The target is a ricin-type beta-trefoil lectin domain-like protein from Streptomyces.

Target sequence: MGHRSTPPAPRTADRGRIRIHSFAWDLNARTATLSVTSGVNQDVTLISRRGMTSVATTATVTPSSLGTHARKVSLTAGQRTDFTVSLLSGFFRLENRRSGKVLDVTSGSTADGATLIQWGWSGSENQQWRLQPDADGSFRLVARHSGKVVDSPGGSTQGAQLIQWRDGTSDNQRWRVVDAGGGHVRLVNVRNGLRADVEGGSADNGAKVIQWPVGDGTNQQWRLVAL

Starting minibinder sequence: MKKFIKLFIYWYENGPGIAYFIDENGNERKALAFDEDDEQDLYNVPPSDDDDEPEVVEAEILEEYPSYLLVETEDGKKLELYLAN

The two are predicted to dock like this:
Amino acid sequence: MGHRSTPPAPRTADRGRIRIHSFAWDLNARTATLSVTSGVNQDVTLISRRGMTSVATTATVTPSSLGTHARKVSLTAGQRTDFTVSLLSGFFRLENRRSGKVLDVTSGSTADGATLIQWGWSGSENQQWRLQPDADGSFRLVARHSGKVVDSPGGSTQGAQLIQWRDGTSDNQRWRVVDAGGGHVRLVNVRNGLRADVEGGSADNGAKVIQWPVGDGTNQQWRLVAL
Amino acid sequence: MKKFIKLFIYWYENGPGIAYFIDENGNERKALAFDEDDEQDLYNVPPSDDDDEPEVVEAEILEEYPSYLLVETEDGKKLELYLAN
């Protein structure tokens, strides 16, 4: 299937003398690059429906009163400002929709086979992840502390706990990020179609993150929260 | 039991809305509103507070989470609300 799905160019409700000179979408990197000018000193608000992880620019970037799906970029009158919006880049925590806890590599282990759990956010690097895109539109989920990836153990079936493992070429280490609404996603394993799921819908620290068939439970849904 | 809210939505011309409503505790809430069917991911909007009149919408809450509501208007349109507070 040849799919060069190109999201629509960003819309602008230009008031106050803002001009967008260029927009370029990089679908593989999940970034948008914009170049704008303003006739007056003012802010432009970037809004991403599904959330953004960063805004790279030399201009000042501040939080927006519209919530975490928005950022303000301060424009200086007469100056061209370039910025790149990243939707799924950089490190983030994976926050479980049901419990509010994050995907965690047990005890901060760097070993192959270390299990994945949910745990309260501590800021430790074993709770920080990045998406590494692959050519087929899937991703590897890379733990910051170890450089290893989320892995569906070979030969495993539903209910098996997910692990970290050294990065390889097999599709059991590949995940599709599938919209679940509400700024949340399901993480779907390419090999077996099972979802990353907090076992039993638990809200407890240490609860296992397993692979499980699709369901409506929010314990199978995650939010990528920029650091 | 069905839950309904009354939304006051200020739509940007080409983009999302800013929705206001009163929650069941009497607190004013603000949210970014998106038509569920809209394919647009990224918006670049000016710093403006000058929309004259909101669209007033009655909607059924279909899904409710701490930072998110999915609602359905009387004409069957689904809106995603991402809460700012």
């Amino acid at each position: 299937m040849g799919h060069r799905s190109t999201p629509p160019a960003p819309r602008t409700a230009d008031r106050g003398r803002i001009r967008i000179h260029s927009f370029a979408w990089d679908l593989n990197a999940r970034t948008a690059t914009l170049s704008v000018t303003s006739g007056v000193n003012q802010d432009v608000t970037l809004i991403s429906r599904r959330g953004m992880t960063s805004v790279a620019t030399t201009a000042t970037v501040t939080p927006s009163s519209l919530g975490t799906h928005a950022r303000k970029v301060s424009l200086t009158a007469g100056q061209r400002t370039d910025f790149t919006v990243s939707l799924l880049s950089g490190f983030f925590r994976l926050e479980n929709r049901r419990s509010g806890k994050v995907l965690d590599v047990t005890s901060g282990s760097t070993a192959d086979g270390a299990t994945l759990i949910q745990w309260g956010w501590s800021g430790s690097e074993n709770q920080q992840w990045r998406l590494q895109p692959d050519a087929d539109g899937s991703f590897r989920l890379v733990a910051r502390h170890s450089g290893k990836v989320v892995d569906s153990p070979g030969g495993s079936t539903q209910g098996a706990q997910l692990i970290q493992w050294r990065d390889g070429t097999s599709d059991n280490q590949r995940w599709r990020v599938v919209d679940a609404g509400g700024g949340h996603v399901r993480l779907v394993n390419v090999r077996n179609g099972l979802r990353a799921d907090v076992e039993g819908g638990s809200a407890d620290n240490g609860a296992k993150v397993i692979q499980w068939p699709v369901g409506d439970g929010t314990n199978q849904q995650w939010r990528l929260v920029a650091l | 039991m069905k839950k309904f809210i009354k939304l006051f939505i200020y739509w940007y011309e080409n983009g999302p809305g800013i929705a206001y409503f009163i929650d069941e505790n009497g607190n004013e809430r603000k949210a970014l509103a998106f038509d569920e069917d809209d394919e647009q991911d990224l918006y670049n909007v000016p710093p403006s507070d000058d929309d004259d009149e909101p669209e007033v919408v009655e909607a059924e809450i279909l899904e409710e989470y701490p930072s998110y509501l999915l609602v359905e208007t009387e004409d069957g349109k689904k809106l995603e609300l991402y809460l700012a507070n």

All structures here are predicted, and every change in binding is a computational model's judgment of those structures, not a measurement.

Problem: Binder Y43 pairs its backbone with target I47 and rests against it, while binder A84 contacts target L66. What does Y43W/A84G do?

Solution: The variant ranks lower than the start, which remains the current lead. W43 keeps the pairing and reaches target R11 and R49, but G84 only brushes L66, and the binder moves. Losing alanine's methyl group may cost more than the larger ring earns, though either substitution could be responsible.

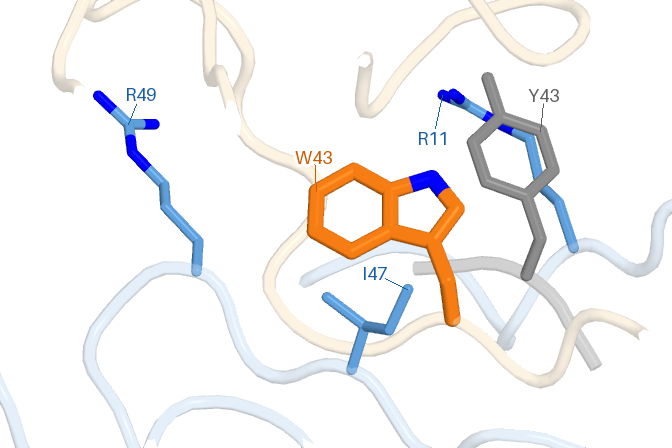
Y43W beside target R11, I47 and R49, with the old side chain in gray, the new one in orange and target residues in blue. In every panel, a dashed line is a polar contact in that particular model; the description keeps to bonds found in a majority of the models.

Problem: Binder L32 lies against target I47 and L66, and the loop residue E36 hydrogen-bonds through its backbone to target R49. How does L32M/E36L fare?

Solution: It brings a large predicted loss, and the model cannot place the binder reliably. Flexible methionine may fit the hydrophobic patch less well, or leucine may be a poor neighbor for arginine, but there are no dependable contacts to check.

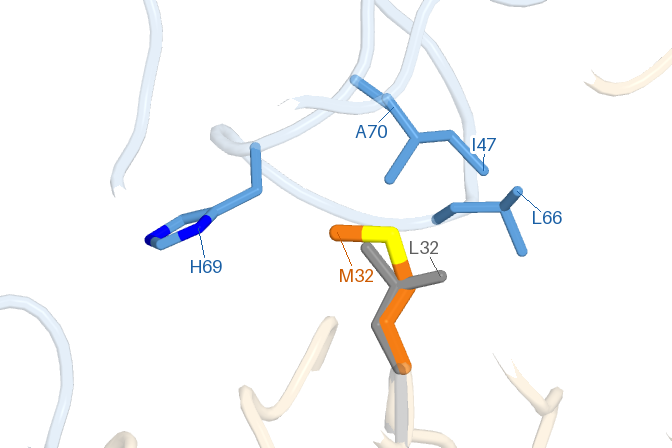
L32M, overlaid on the earlier design's pose, with target I47, L66, H69 and A70.

Problem: Binder E13 sits in a loop without a consistent target partner, whereas K30, on strand 3, hydrogen-bonds to the backbone and side chain of target S65. What follows from E13F/K30L?

Solution: This pair ranks far worse and leaves the binding arrangement uncertain. Leucine cannot supply lysine's side-chain hydrogen bonds, which is one plausible cause. An exposed phenylalanine in the loop is another.

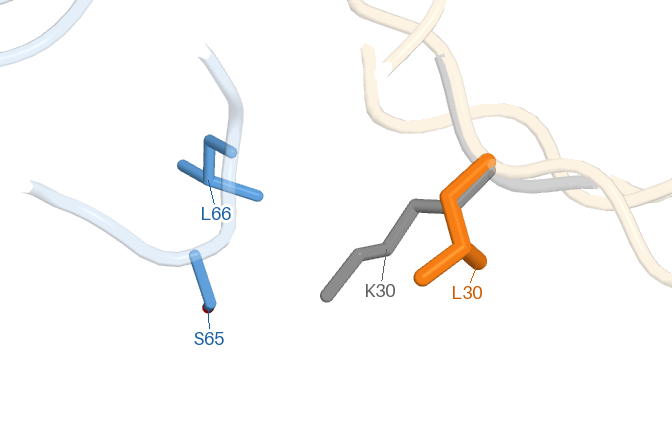
K30L, placed on the earlier design's pose, near target S65 and L66.

Problem: Binder G15 grazes target R11. Binder D41 forms a backbone hydrogen bond with target R49 and a salt bridge with R50. Where does G15L/D41T rank?

Solution: Far lower, with no trustworthy placement on the target. Glycine allows tight spaces and backbone angles that leucine does not, so G15L may disturb the binder's strand 2. Threonine's share of the loss cannot be separated out.

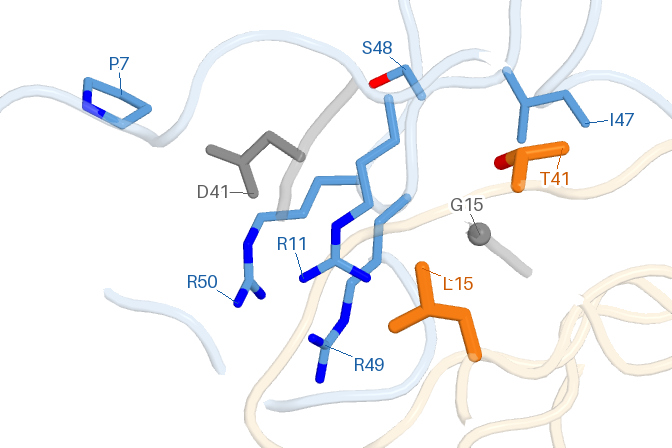
D41T and G15L, overlaid on the earlier design's pose, with target P7, R11, I47, S48, R49 and R50.

Problem: D41A/D50A removes two binder carboxylates, one bridging to target R50 and the other, at position 50, lacking a regular partner. How does the model respond?

Solution: The ranking is essentially unchanged, and the start stays the current lead. A41 skims target I47, and the binder resettles so that its Q40 meets target W25 and its L42 makes a backbone hydrogen bond with target R11. The salt bridge appears dispensable, although these contacts or D50A may be compensating.

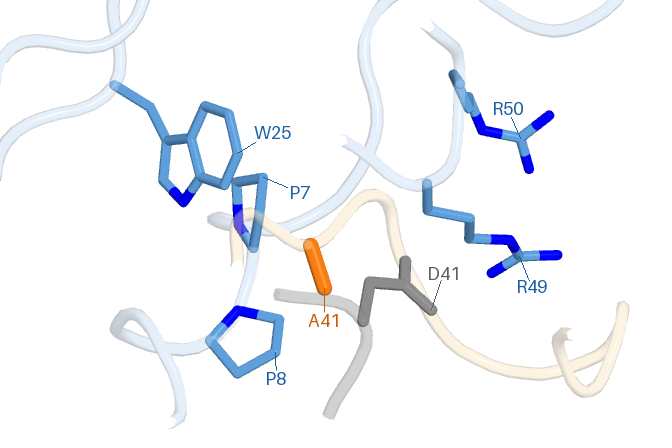
D41A among target P7, P8, W25, R49 and R50.

Problem: Binder D50 and D51 belong to a strongly acidic loop, and neither holds a lasting contact with the target. What comes of D50L/D51S?

Solution: A predicted gain makes this the current lead. Neither new residue engages the target, and binder N14 and Q40 lose touch with target R11 and P10, respectively, so the contacts do not explain the result. Thinning out the crowded negative charge may ease repulsion within the binder.

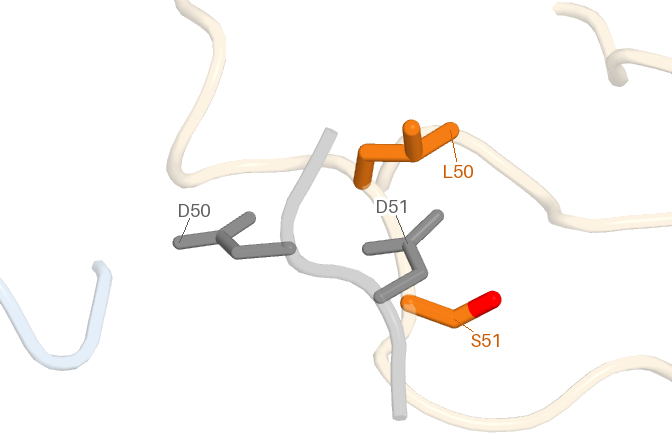
D50L and D51S, with the old binder overlaid on the new pose and no target residue close enough to draw.

Problem: Binder F8, on strand 1, has no persistent contact with the target. Does F8E, which trades an aromatic ring for a charge, matter?

Solution: It ranks about level with the current lead and is not carried forward. E8 also stays out of the interface, which probably explains why so drastic a chemical change goes unnoticed.

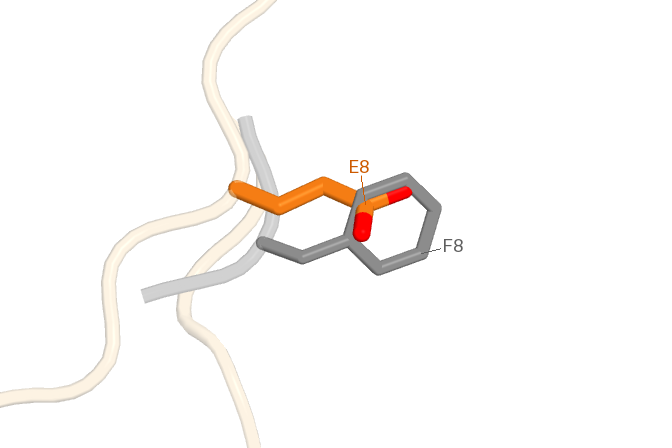
F8E, with no target residue near enough to show.

Problem: Binder P16 sits against target I47, and binder E80 forms a salt bridge with target R49. What is the effect of P16I/E80L?

Solution: The variant ranks far worse. I16 still meets I47, but L80 hardly reaches R49, and in the altered pose binder Y82 also loses that arginine. Removing a complementary charge is a likely cause, though replacing the rigid proline may contribute.

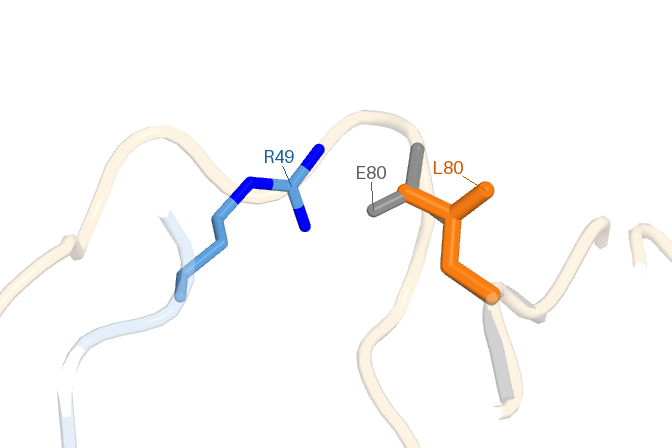
E80L and target R49, with the old binder superimposed on the new pose.

Problem: In the current lead, binder L32 spans target I47, L66 and H69, while binder V45 lies against target T45 and pairs with its backbone. How does L32V/V45S compare?

Solution: It ranks lower. S45 preserves both interactions with T45, but the shorter V32 retains only L66, suggesting that leucine's reach matters. Serine also favors strands less than valine does, and binder D49 now sits near the like-charged target D14, so several costs may add up.

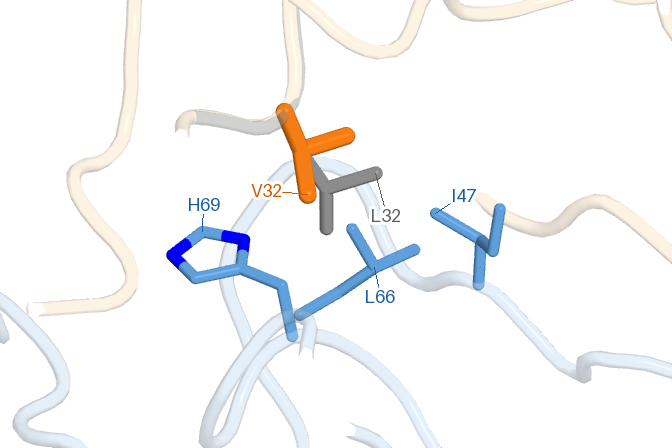
L32V with target I47, L66 and H69, the old binder overlaid on the new pose.

Problem: Binder P46 makes glancing contact with target I18, Q42 and V44, and binder Y68 has no regular partner. What happens with P46D/Y68N?

Solution: The result is a predicted loss, even though D46 gains a salt bridge with target R17 and binder D38 gains one with target R11. N68 merely brushes target R130, and binder Y82 leaves target R49. The contacts give no clear explanation, but exposed salt bridges may not repay the loss of proline's rigidity or of tyrosine's role in the fold.

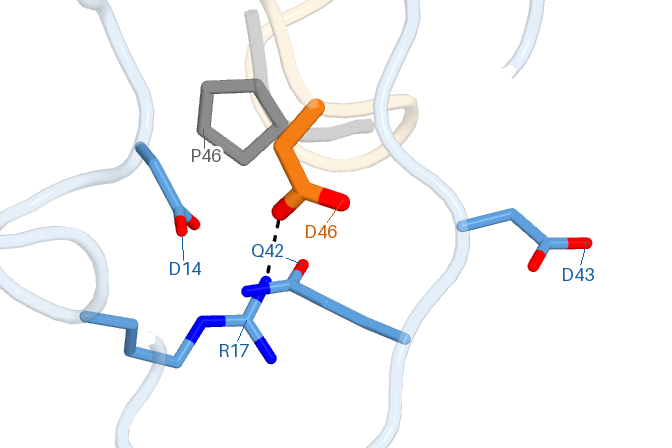
P46D near target D14, R17, Q42 and D43, with the old binder set on the new pose.

Problem: Binder D41 still hydrogen-bonds to the target backbone at R49 and R50 and pairs with the charge of R50. Binder Y65 has no stable target contact. Where does D41P/Y65Q land?

Solution: It ranks higher and becomes the current lead. P41 nestles against target P7 and W25, with a backbone hydrogen bond to S48, and binder Y12 picks up target I47. Q65 only skims the target around R130 and R144. Proline plausibly helps by stiffening the loop and offering tryptophan a nonpolar ring, although Y65Q may share the credit.

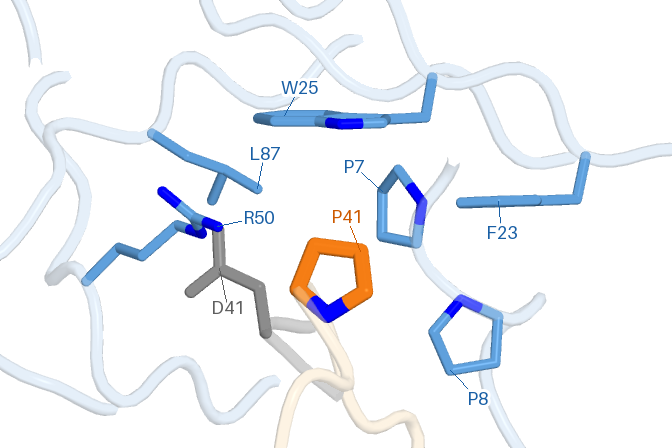
D41P among target P7, P8, F23, W25, R50 and L87, with the old binder overlaid on the new pose.

Problem: On binder strand 3, F34 covers target I47, S48 and R49. What does F34D do by putting a negative charge beside that arginine?

Solution: The predicted loss is large. D34 keeps just a faint contact with R49, and the binder repositions. A new salt bridge from binder E63 to target R97 does not make up the difference. This site seems to need a broad nonpolar surface over the isoleucine and arginine more than another charge.

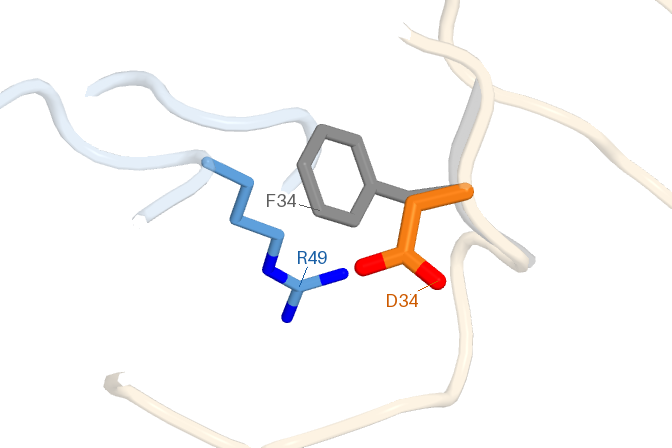
F34D beside target R49, with the old binder superimposed on the new pose.

Problem: Binder V45 pairs with the backbone of target T45 and contacts both T45 and I47. Binder Y82 leans on target R49 and H69. How does V45I/Y82H rank?

Solution: Far worse. The binder shifts, and I45 keeps the backbone bond but loses valine's side-chain contacts. H82 hydrogen-bonds to H69 while giving up R49. Extra bulk may fit poorly along the paired strands, or the smaller ring may leave the arginine uncovered.

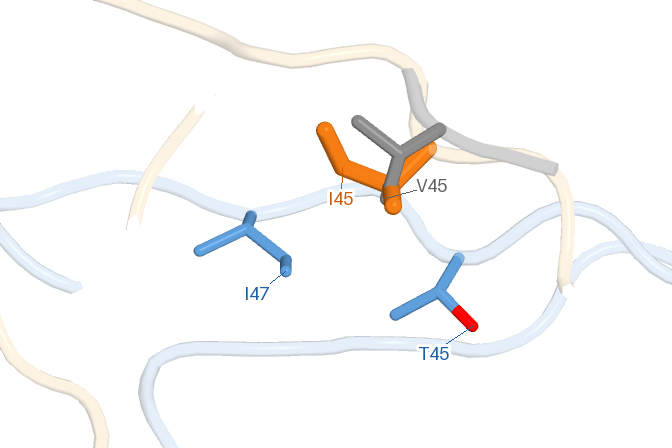
V45I with target T45 and I47, the old binder set on the new pose.

Problem: F34I replaces the binder ring that covers target I47, S48 and R49 with a branched hydrocarbon. What does the model make of it?

Solution: It ranks far below the current lead. I34 contacts R49 but no longer I47 or S48. Taken with F34D, this suggests that hydrophobicity alone is insufficient, and that phenylalanine's length and flat face let it bridge the site.

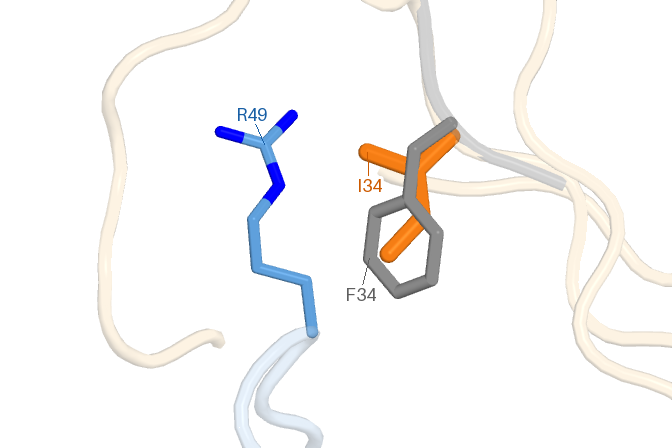
F34I next to target R49, with the old binder overlaid on the new pose.

Problem: Binder N44, on strand 4, touches target L34 and L46. What changes with N44I?

Solution: This substitution ranks better and gives the new current lead. I44 fits into a hydrophobic pocket lined by target I18, I20, L34, V36, V44, L46 and F83. As the binder adjusts, its L42 regains target L46 and its K30 hydrogen-bonds to the backbone of target S65. Burying a polar amide among such residues is costly, so a nonpolar, strand-favoring side chain probably suits the pocket better.

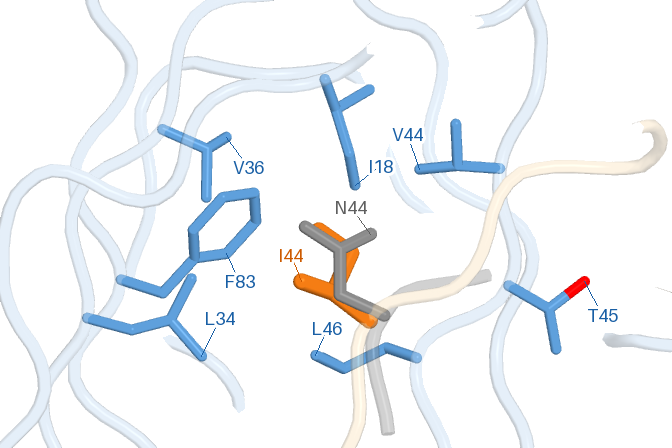
N44I among target I18, L34, V36, V44, T45, L46 and F83.

Problem: Binder I44 now occupies that pocket, and binder A84 still rests on target L66. How do the larger side chains of I44F/A84H fare?

Solution: They produce a large predicted loss. F44 reaches target L75 but loses I20, while H84 contacts target L66 and G67. The binder is displaced, and its L42 parts from target L34. Phenylalanine may be too bulky to sit well in the pocket, though histidine could also be responsible.

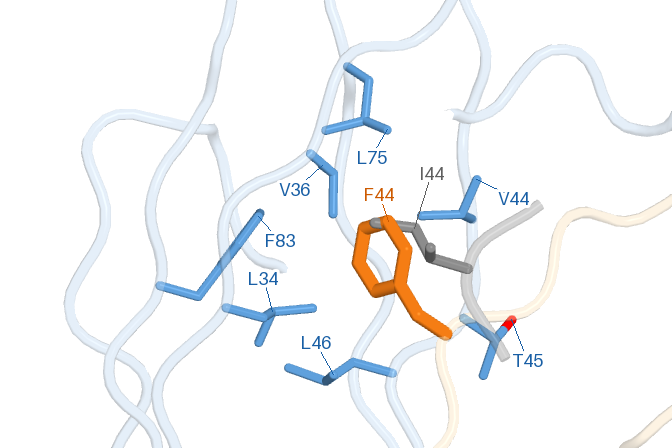
I44F among target L34, V36, V44, T45, L46, L75 and F83.

The best design overall carries D41P/N44I/D50L/D51S/Y65Q. It ranks far higher than the start, and its interface is predicted with confidence.

Final sequence: MKKFIKLFIYWYENGPGIAYFIDENGNERKALAFDEDDEQPLYIVPPSDLSDEPEVVEAEILEEQPSYLLVETEDGKKLELYLAN

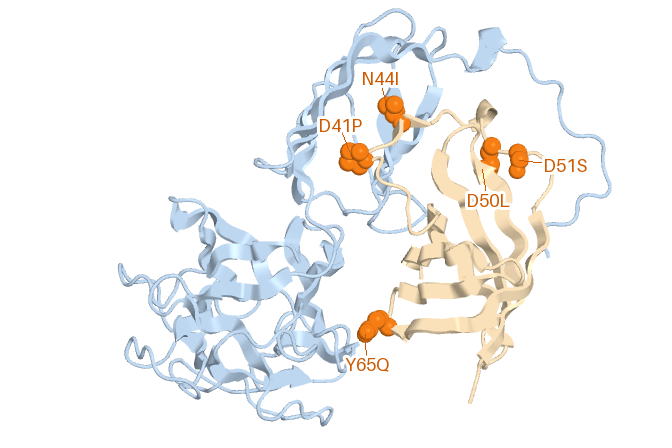
The whole final complex, with the target in pale blue, the binder in pale orange and side chains that differ from the start as orange spheres.

Against this target, the predictions favor a binder strand that pairs with the target's own, through backbone hydrogen bonds from binder Y43 and V45 to target I47 and T45. Between them, position 44 does best with a medium-sized, branched hydrophobic residue, and isoleucine there is the only predicted gain traced to a single substitution. Just before the strand, binder P41 and L42 extend the nonpolar contact over target F23, W25 and their neighbors.

Around target I47, R49, L66 and H69, the favored binder keeps leucine at 32, phenylalanine at 34, tyrosine at 82 and a small alanine at 84. Polar partners complete the site, with binder E80 balancing target R49 and binder K30 hydrogen-bonding to target S65. Away from the interface, less negative charge at binder positions 50 and 51 appears helpful.

The clearest thing to avoid is losing the aromatic ring at binder position 34. Evidence from paired substitutions also cautions against shortening L32, removing the polar ends of K30 or E80, or adding bulk at G15, I44 or V45. New salt bridges do not reliably raise the ranking, and the predictions lean toward nonpolar side chains whose shape matches the site.